Designing an antibody against a Corynebacterium IrrE-like protein

A lysine projects from a target helix toward three acidic side chains of an antibody Fv. It belongs to an IrrE N-terminal-like domain-containing protein from Corynebacterium.

Target sequence: MGVEVVYHRGGVKGLWIPETRTITLREGMGHRKLRSTFAHELGHAAHDDWPMQDRRLHARQEKAADEFAACVLITPESYEQAERLVGCHEGSMAIELGVTTHIINAWRNLYARQFA

Starting antibody: VH: EVKLHQSGAELVNPGASVKISCKAPGYGFTLHDMEWVKQRPGHGLEWIGEIDPDDGETNYNEKFKDKATFTADTSSNTAYMQLSSLTSDDSAVYYCAKEDNGYWGQGTTVTVSS VL: DIELTQSPSSMYASLGERVTITCKASQDDKSVVNWFQQKPGKSPKTLIYHNTRLADGVPSRFSGSGSGQDYSLIISSLEFEDMGIYYCLQQSKNTATFGGGTKLELK

Predicted structure:
């Protein structure tokens, strides 16, 4: 994929640096945060995202990266199975699926648009 | 224009507690940490600590670990900081901020009567 | 704990001048540094995060540089609206520390 991964001890959870095709990740994150953050930054890499001055365009990039992460980490089958096991509370679902609650909500929002 | 909205000014007695709220825009509240910052009149900025609204994980500046308590409510997109056992040294403006997008609250002035 | 030394504590500069403000960390520990501007009576405004990344809406005359122990905020050509107090923040592990601030005034 031509992507380098580097780590840092503080600051934001992760970044995509298009100039060097580098993903940064914050040290010390638990599995769910690390996995979700990495998938989000991979979304930026897959879309070849570059910084945008326009807030609407920037928001679109972030939303697309969240949706990419949700689709990489969650399938309709895995979501349905998890919901049967632990119920519909976002915290329980996040733990069962190994993601953050942010990714659960990104998946739910994407699902709502597809089946509304 | 304010991107994060904090609760209003507080005038309180020594020994009391206050709870400051910080409401964020809906999308992305749980994505990034919320930072809390203190500024006494005529002084610089002090980092109090942070909370990850996604799972409630907190980190406190050692100076404030017995003074401040952070919580977050994802249903209302609101973070809270409670300050306890107030003294005159706690009289300051308190800010919330989200690091990733550069949003800051307007500040909440706490005045502890002497 | 990490000590963060910000310098200068105050300075005068002319319009159009290149301004450099520095922060020096006591240790090189793969931390990150953010930069903020505060005008009297206002909330701080984020200029730079993660050492070099320009925050939304911040003019391109601002830049950040550095790694390890030495970090700088640079204003390539000073404008009148850039007067105020500047702070660095170093974040490492589970803690963070503000620099003492730099007051920037028109010469």
């Amino acid at each position: 994929m031509g992507v380098e991964v580097v780590y840092h001890r503080g600051g934001v959870k992760g970044l995509w640096i298009p100039e060097t095709r580098t993903i940064t990740l914050r040290e010390g994150m638990g599995h769910r945060k690390l996995r979700s953050t990495f998938a989000h930054e991979l979304g930026h890499a897959a879309h070849d995202d570059w910084p945008m001055q326009d807030r609407r365009l920037h928001a679109r990039q972030e939303k697309a990266a969240d949706e990419f992460a949700a689709c990489v980490l969650i399938t309709p089958e895995s979501y349905e199975q998890a919901e049967r096991l632990v119920g519909c509370h976002e915290g329980s679902m996040a733990i069962e699926l190994g993601v953050t609650t942010h990714i659960i909500n990104a998946w739910r929002n994407l699902y709502a648009r597809q089946f509304a | 224009e304010v991107k994060l909205h904090q609760s209003g000014a507080e005038l309180v007695n020594p020994g009391a507690s206050v709870k400051i709220s910080c409401k964020a825009p809906g999308y992305g509240f749980t994505l990034h940490d919320m930072e809390w910052v203190k500024q006494r009149p005529g002084h610089g900025l002090e980092w109090i600590g942070e909370i990850d609204p996604d799972d409630g994980e907190t980190n406190y500046n050692e100076k404030f670990k017995d003074k401040a308590t952070f919580t977050a409510d994802t249903s209302s997109n609101t973070a809270y900081m409670q300050l306890s056992s107030l003294t005159s040294d706690d009289s300051a403006v308190y800010y919330c901020a989200k690091e990733d997008n550069g949003y800051w609250g307007q500040g909440t002035t706490v005045t502890v009567s002497s | 704990d990490i000590e963060l030394t910000q310098s200068p504590s105050s300075m005068y500069a002319s319009l159009g001048e290149r301004v450099t403000i520095t922060c020096k960390a006591s240790q090189d520990d793969k931390s990150v540094v953010n930069w903020f501007q505060q005008k009297p009576g206002k909330s701080p405004k984020t200029l730079i995060y993660h050492n070099t990344r320009l925050a939304d809406g911040v003019p391109s005359r601002f830049s950040g540089s550095g790694s390890g122990q030495d970090y700088s905020l640079i204003i390539s050509s000073l404008e009148f609206e850039d007067m105020g107090i500047y702070y660095c923040l170093q974040q490492s592990k589970n803690t963070a520390t503000f620099g003492g601030g730099t007051k920037l005034e028109l010469k």

All structures and binding outcomes here are computed predictions, not observations. Numbering runs sequentially along each chain. Antibody residues are marked heavy-chain or light-chain, and unmarked residues belong to the target. Each candidate builds on the best design so far.

Problem. Heavy-chain Thr30 grazes Lys13 and His102, while light-chain Val32 rests against His8, Gly10 and Gly11. What is the effect of heavy-chain p.Thr30Glu / light-chain p.Val32Thr?

Solution. Neutral: predicted binding is about the same, and neither change is kept. The glutamate hydrogen-bonds to His102 and the threonine to the Arg9 and Gly10 backbone. Light-chain Lys93 loses its backbone bond to Arg9, perhaps offsetting these gains.

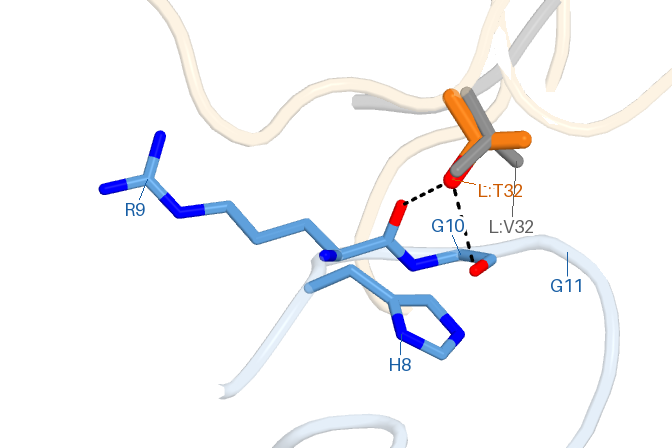
Light-chain p.Val32Thr beside His8 through Gly11, with the old side chain gray, the new one orange and target residues blue. The close-ups each come from a single predicted structure, whose polar contacts are dashed; only those that persist from model to model count as bonds in the text.

Problem. Heavy-chain Tyr27 hydrogen-bonds to Asp66 and leans on His102, and light-chain Val32 touches His8, Gly10 and Gly11. How does heavy-chain p.Tyr27His / light-chain p.Val32Thr alter the interaction?

Solution. The modelled interaction is essentially unaltered, so the starting design stays. The histidine finds no steady partner and the threonine touches only His8. The contacts do not explain why these losses are tolerated.

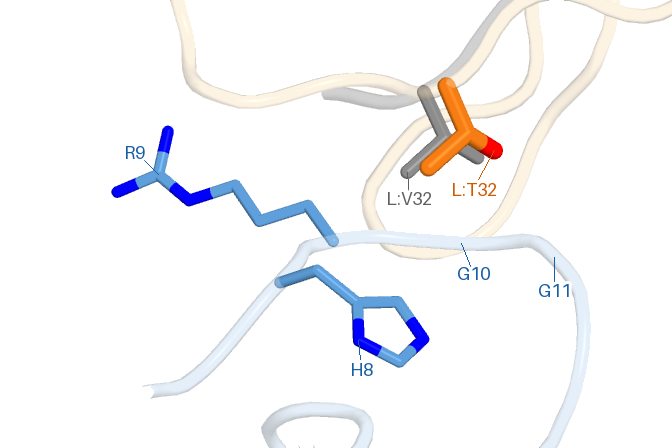
Light-chain p.Val32Thr near His8, Arg9, Gly10 and Gly11.

Problem. Heavy-chain Leu31 touches His102 and bonds through its backbone to Lys13, while heavy-chain Glu99 lies against Gly11 and Val12. What would happen with heavy-chain p.Leu31Gln/p.Glu99Gln?

Solution. Binding is predicted to improve, and both changes carry forward. The old contacts persist, while heavy-chain Gln31 adds a hydrogen bond to Glu62 and heavy-chain Gln99 bonds to Arg26 and the Gly11 backbone. Amides both donate and accept hydrogen bonds, which may suit this polar surface, though neither change is tested alone.

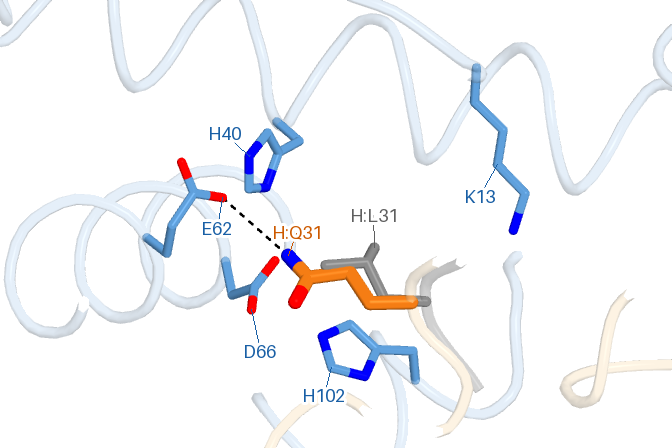
Heavy-chain p.Leu31Gln among Lys13, Glu62, Asp66 and His102.

Problem. Heavy-chain Asp54 touches Thr100 and hydrogen-bonds to Thr101 and the His102 backbone. Heavy-chain Asp100 only brushes Val12. How would you characterise heavy-chain p.Asp54Glu/p.Asp100Gly?

Solution. Favourable: computed binding improves, making this the best design so far. The glutamate holds Thr101 and adds a salt bridge to Arg32, while the glycine remains peripheral. Heavy-chain Gln31 trades its Glu62 bond for one to His102. Glutamate's longer reach may help, but so may removing a charge from CDR-H3.

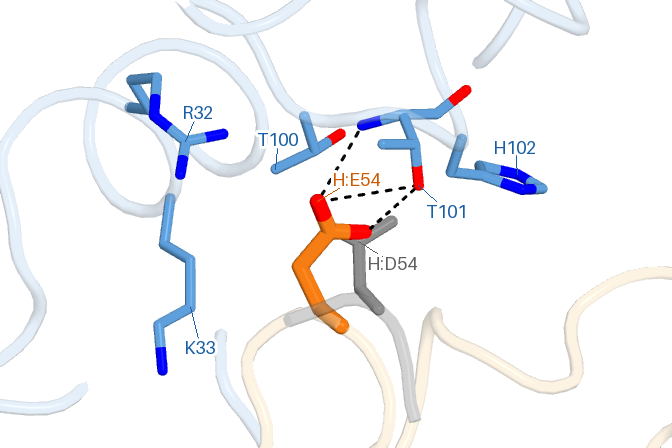
Heavy-chain p.Asp54Glu with Arg32, Thr100 and Thr101.

Problem. Heavy-chain Gly28 skims His102, and heavy-chain Glu57 forms a salt bridge with Lys33. What does heavy-chain p.Gly28Lys/p.Glu57Val do to the interaction?

Solution. The predicted interaction is diminished, and the candidate is dropped. Neither new residue makes much contact, and heavy-chain Tyr27 loses Asp66 and His102. Both the missing salt bridge and a disturbed CDR-H1 are plausible causes.

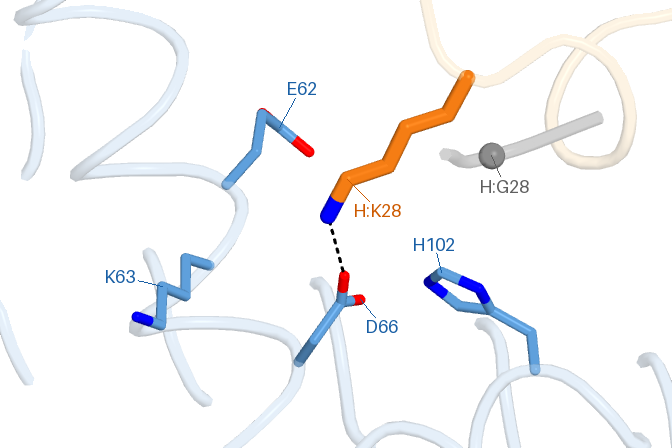
Heavy-chain p.Gly28Lys near Asp66 and His102.

Problem. Heavy-chain Tyr27 meets Asp66 and His102, while heavy-chain Glu54 engages Arg32, Thr100 and Thr101. Suppose heavy-chain p.Tyr27Arg/p.Glu54Leu were introduced. What would follow?

Solution. Binding is expected to weaken, so neither is kept. The arginine only grazes Ala59, and the leucine retains just Thr100. Losing polar contacts at both positions probably contributes.

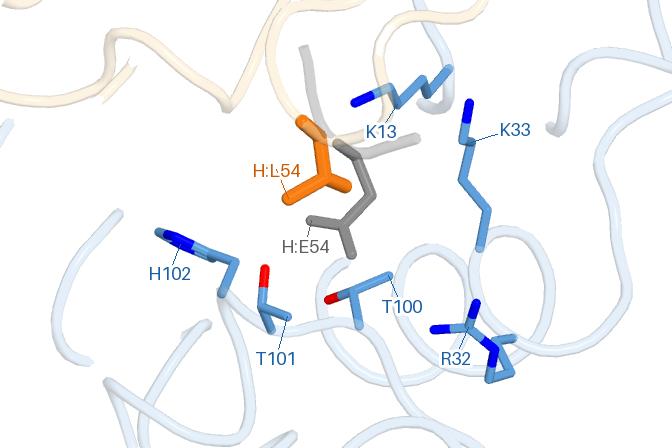
Heavy-chain p.Glu54Leu beside Arg32, Thr100 and Thr101.

Problem. Heavy-chain Glu54 pairs with Arg32 and contacts Thr100 and Thr101, whereas heavy-chain Asn101 hardly reaches His58. What effect does heavy-chain p.Glu54Ser/p.Asn101Tyr have?

Solution. Strongly unfavourable: predicted binding suffers greatly, and the pair is discarded. The serine makes only a backbone bond to Thr101. The tyrosine settles against His58, but heavy-chain Tyr103 loses its bond to Arg55. The new packing seemingly cannot repay the lost polar contacts.

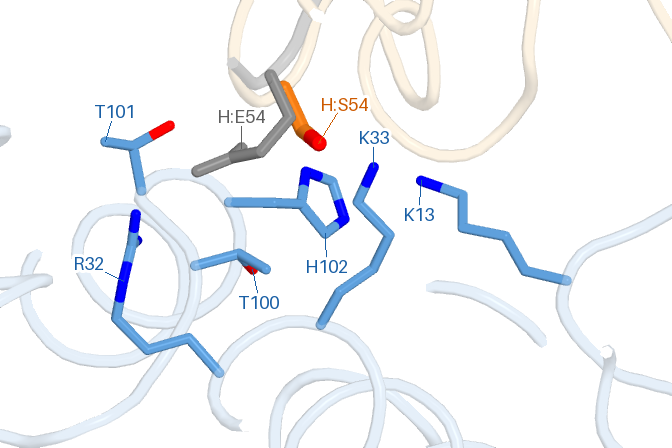
Heavy-chain p.Glu54Ser near Arg32, Thr100 and Thr101.

Problem. Heavy-chain Gln31 now bonds to Lys13, Asp66 and His102, and light-chain Gln91 covers Gly10 and Gly11. How does the interaction respond to heavy-chain p.Gln31Asn / light-chain p.Gln91Tyr?

Solution. It is predicted to stay about level, and neither change is adopted. The shorter amide loses Asp66, while the tyrosine covers the same glycines. A new salt bridge from light-chain Asp28 to Arg9 may compensate.

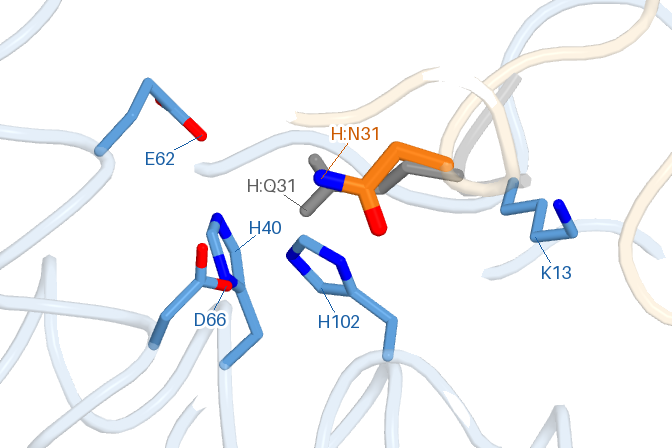
Heavy-chain p.Gln31Asn with Lys13, Asp66 and His102.

Problem. Heavy-chain Asp33 forms a salt bridge with Arg26, as heavy-chain Asp52 does with Lys13 and Lys33. What would heavy-chain p.Asp33Arg/p.Asp52Asn do?

Solution. Binding is expected to weaken sharply, and the candidate is set aside. Its placement on the target is too uncertain to read contacts from. Reversing one negative charge and erasing another presumably mismatches this basic patch.

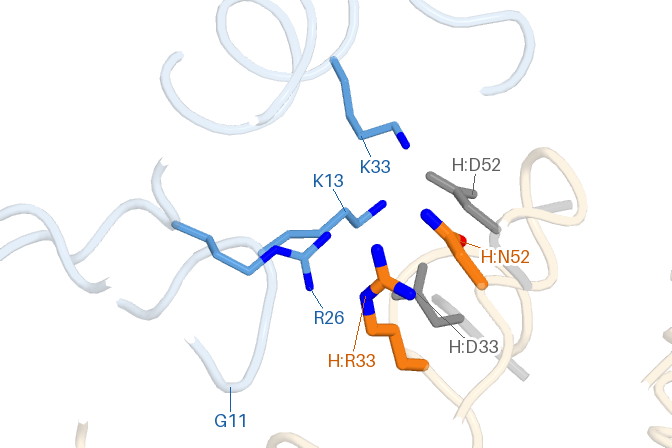
Heavy-chain p.Asp33Arg/p.Asp52Asn with Lys13, Arg26 and Lys33.

Problem. Light-chain Asp56 touches Arg55 and hydrogen-bonds to His58, while light-chain Gln91 lies over Gly10 and Gly11. What is the effect of light-chain p.Asp56Asn/p.Gln91Phe?

Solution. Favourable: modelled binding improves, and both changes carry forward. The asparagine bonds to the Met52 backbone and, through its own backbone, to Arg55. The phenylalanine covers both glycines, whose exposed backbone may suit a flat ring. Either change could be responsible.

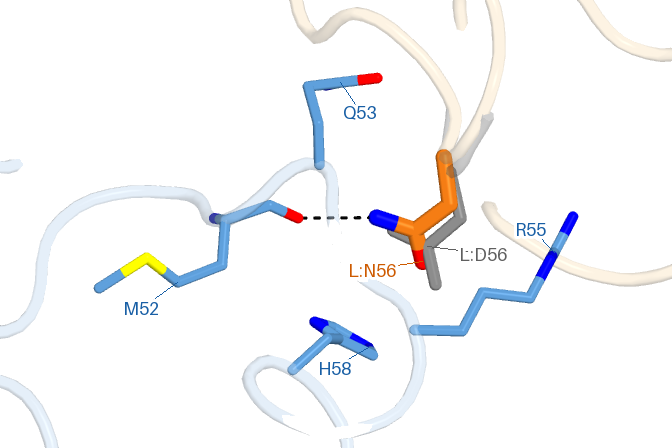
Light-chain p.Asp56Asn among Met52, Arg55 and His58.

Problem. Light-chain Ser31 brushes Arg9, and light-chain Tyr49, in the framework, rests on Val12. How does light-chain p.Ser31Thr/p.Tyr49His alter the interaction?

Solution. The computed interaction is diminished, so neither stays. The threonine remains marginal and the histidine has no stable contact. Its smaller, more polar ring may fit this hydrophobic spot less well.

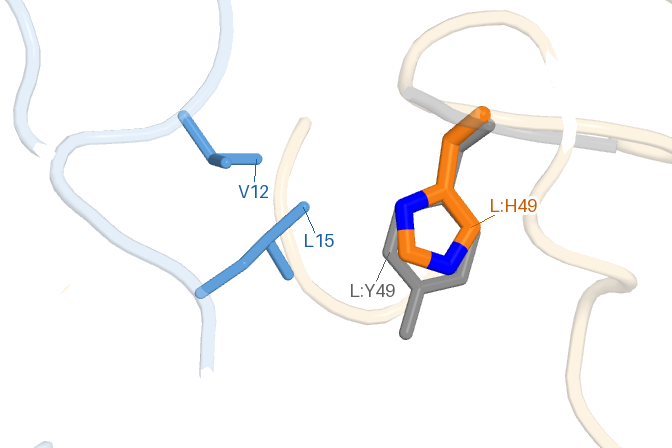
Light-chain p.Tyr49His beside Val12 and Leu15.

Problem. Heavy-chain Gly28 scarcely meets His102, and heavy-chain Asn101 skims Arg55 and His58. Suppose heavy-chain p.Gly28His/p.Asn101Leu were introduced. What would happen?

Solution. Binding is predicted to weaken, and the pair is dropped. Neither newcomer holds a contact, and the bonds from heavy-chain Gln31 to Asp66 and heavy-chain Tyr103 to Arg55 disappear. The original residues may help shape their loops.

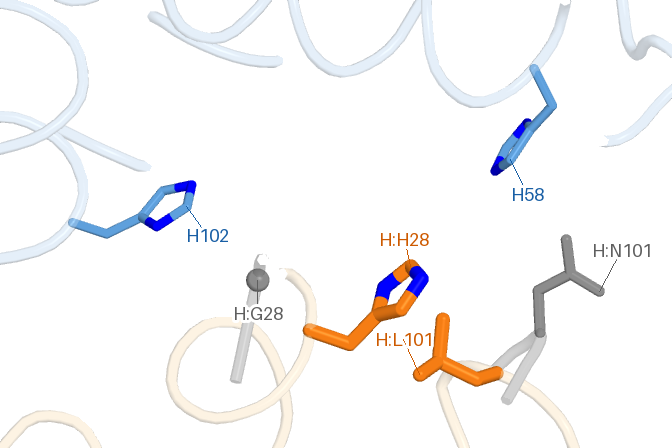
Heavy-chain p.Gly28His/p.Asn101Leu with His58 and His102.

Problem. Heavy-chain Asp52 bridges Lys13 and Lys33, while heavy-chain Tyr103 lies against and bonds to Arg55. How would you characterise heavy-chain p.Asp52Trp/p.Tyr103Gln?

Solution. Strongly unfavourable: computed binding suffers badly, and both are rejected. The tryptophan touches both lysines without balancing their charge, and the glutamine hardly reaches Arg55. Bulk appears a poor substitute for charge pairing.

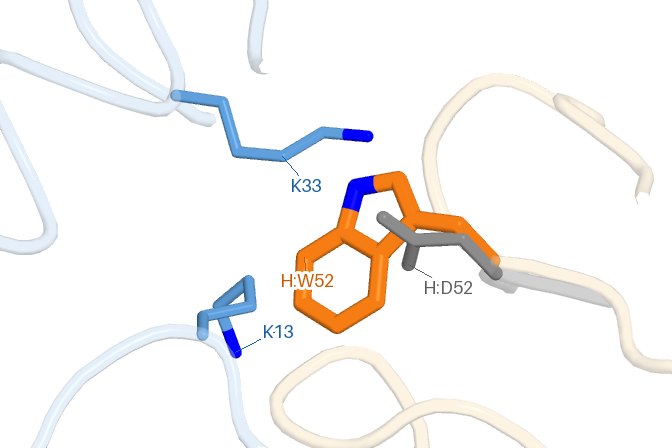
Heavy-chain p.Asp52Trp beside Lys13 and Lys33.

Problem. Heavy-chain Asp33 pairs with Arg26, and heavy-chain Asp55 with Lys33. What does heavy-chain p.Asp33Ser/p.Asp55Val do to the interaction?

Solution. The predicted interaction is greatly diminished, so neither is kept. Both salt bridges give way to glancing contacts, suggesting that at least one of these acids matters a great deal.

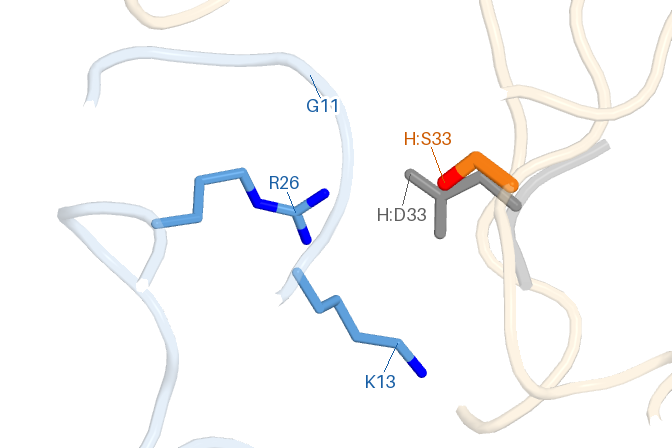
Heavy-chain p.Asp33Ser near Gly11, Lys13 and Arg26.

Problem. Heavy-chain Asp52 pairs with Lys13 and Lys33, and light-chain Phe91 covers Gly10 and Gly11. What would happen with heavy-chain p.Asp52Asn / light-chain p.Phe91Tyr?

Solution. Binding is expected to weaken sharply, and the candidate is discarded. The tyrosine keeps the glycine contacts, but the asparagine loses both salt bridges despite resembling aspartate in size. Since this tyrosine is tolerated in an earlier pairing, the lost charge is the likelier cause.

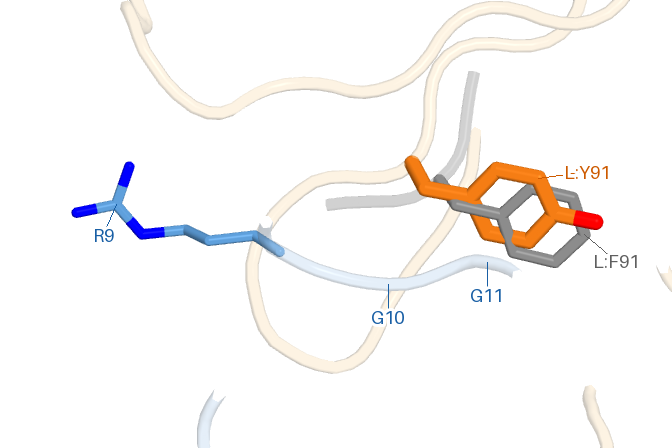
Light-chain p.Phe91Tyr with Arg9, Gly10 and Gly11.

The best design overall combines heavy-chain p.Leu31Gln/p.Asp54Glu/p.Glu99Gln/p.Asp100Gly with light-chain p.Asp56Asn/p.Gln91Phe. It is predicted to bind far better than the start, with a confidently modelled interface.

Final antibody: VH: EVKLHQSGAELVNPGASVKISCKAPGYGFTQHDMEWVKQRPGHGLEWIGEIDPEDGETNYNEKFKDKATFTADTSSNTAYMQLSSLTSDDSAVYYCAKQGNGYWGQGTTVTVSS VL: DIELTQSPSSMYASLGERVTITCKASQDDKSVVNWFQQKPGKSPKTLIYHNTRLANGVPSRFSGSGSGQDYSLIISSLEFEDMGIYYCLQFSKNTATFGGGTKLELK

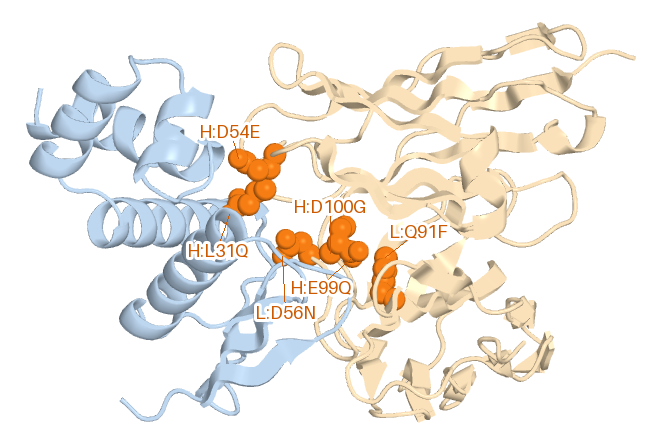
The final complex, with the target pale blue, the antibody pale orange and side chains that differ from the start as orange spheres.

Above all, the predictions favour acids facing Lys13, Arg26 and Lys33: most clearly heavy-chain Asp52, supported by heavy-chain Asp33, Asp55 and Glu57. They also favour heavy-chain Glu54 against Thr100 and Thr101, although its Arg32 salt bridge is absent from the final model.

Around that core, they favour hydrogen-bonding amides at heavy-chain 31 and light-chain 56, and glutamine at heavy-chain 99 against Gly11 and Val12. Aromatic rings suit light-chain 91 over the glycines, light-chain 49 on Val12 and heavy-chain 103 beside Arg55. Each preference is inferred from paired changes. The predictions argue against enlarging heavy-chain Gly28, putting bulky hydrophobic residues at heavy-chain 101 and, most strongly, neutralising or reversing the acidic cluster.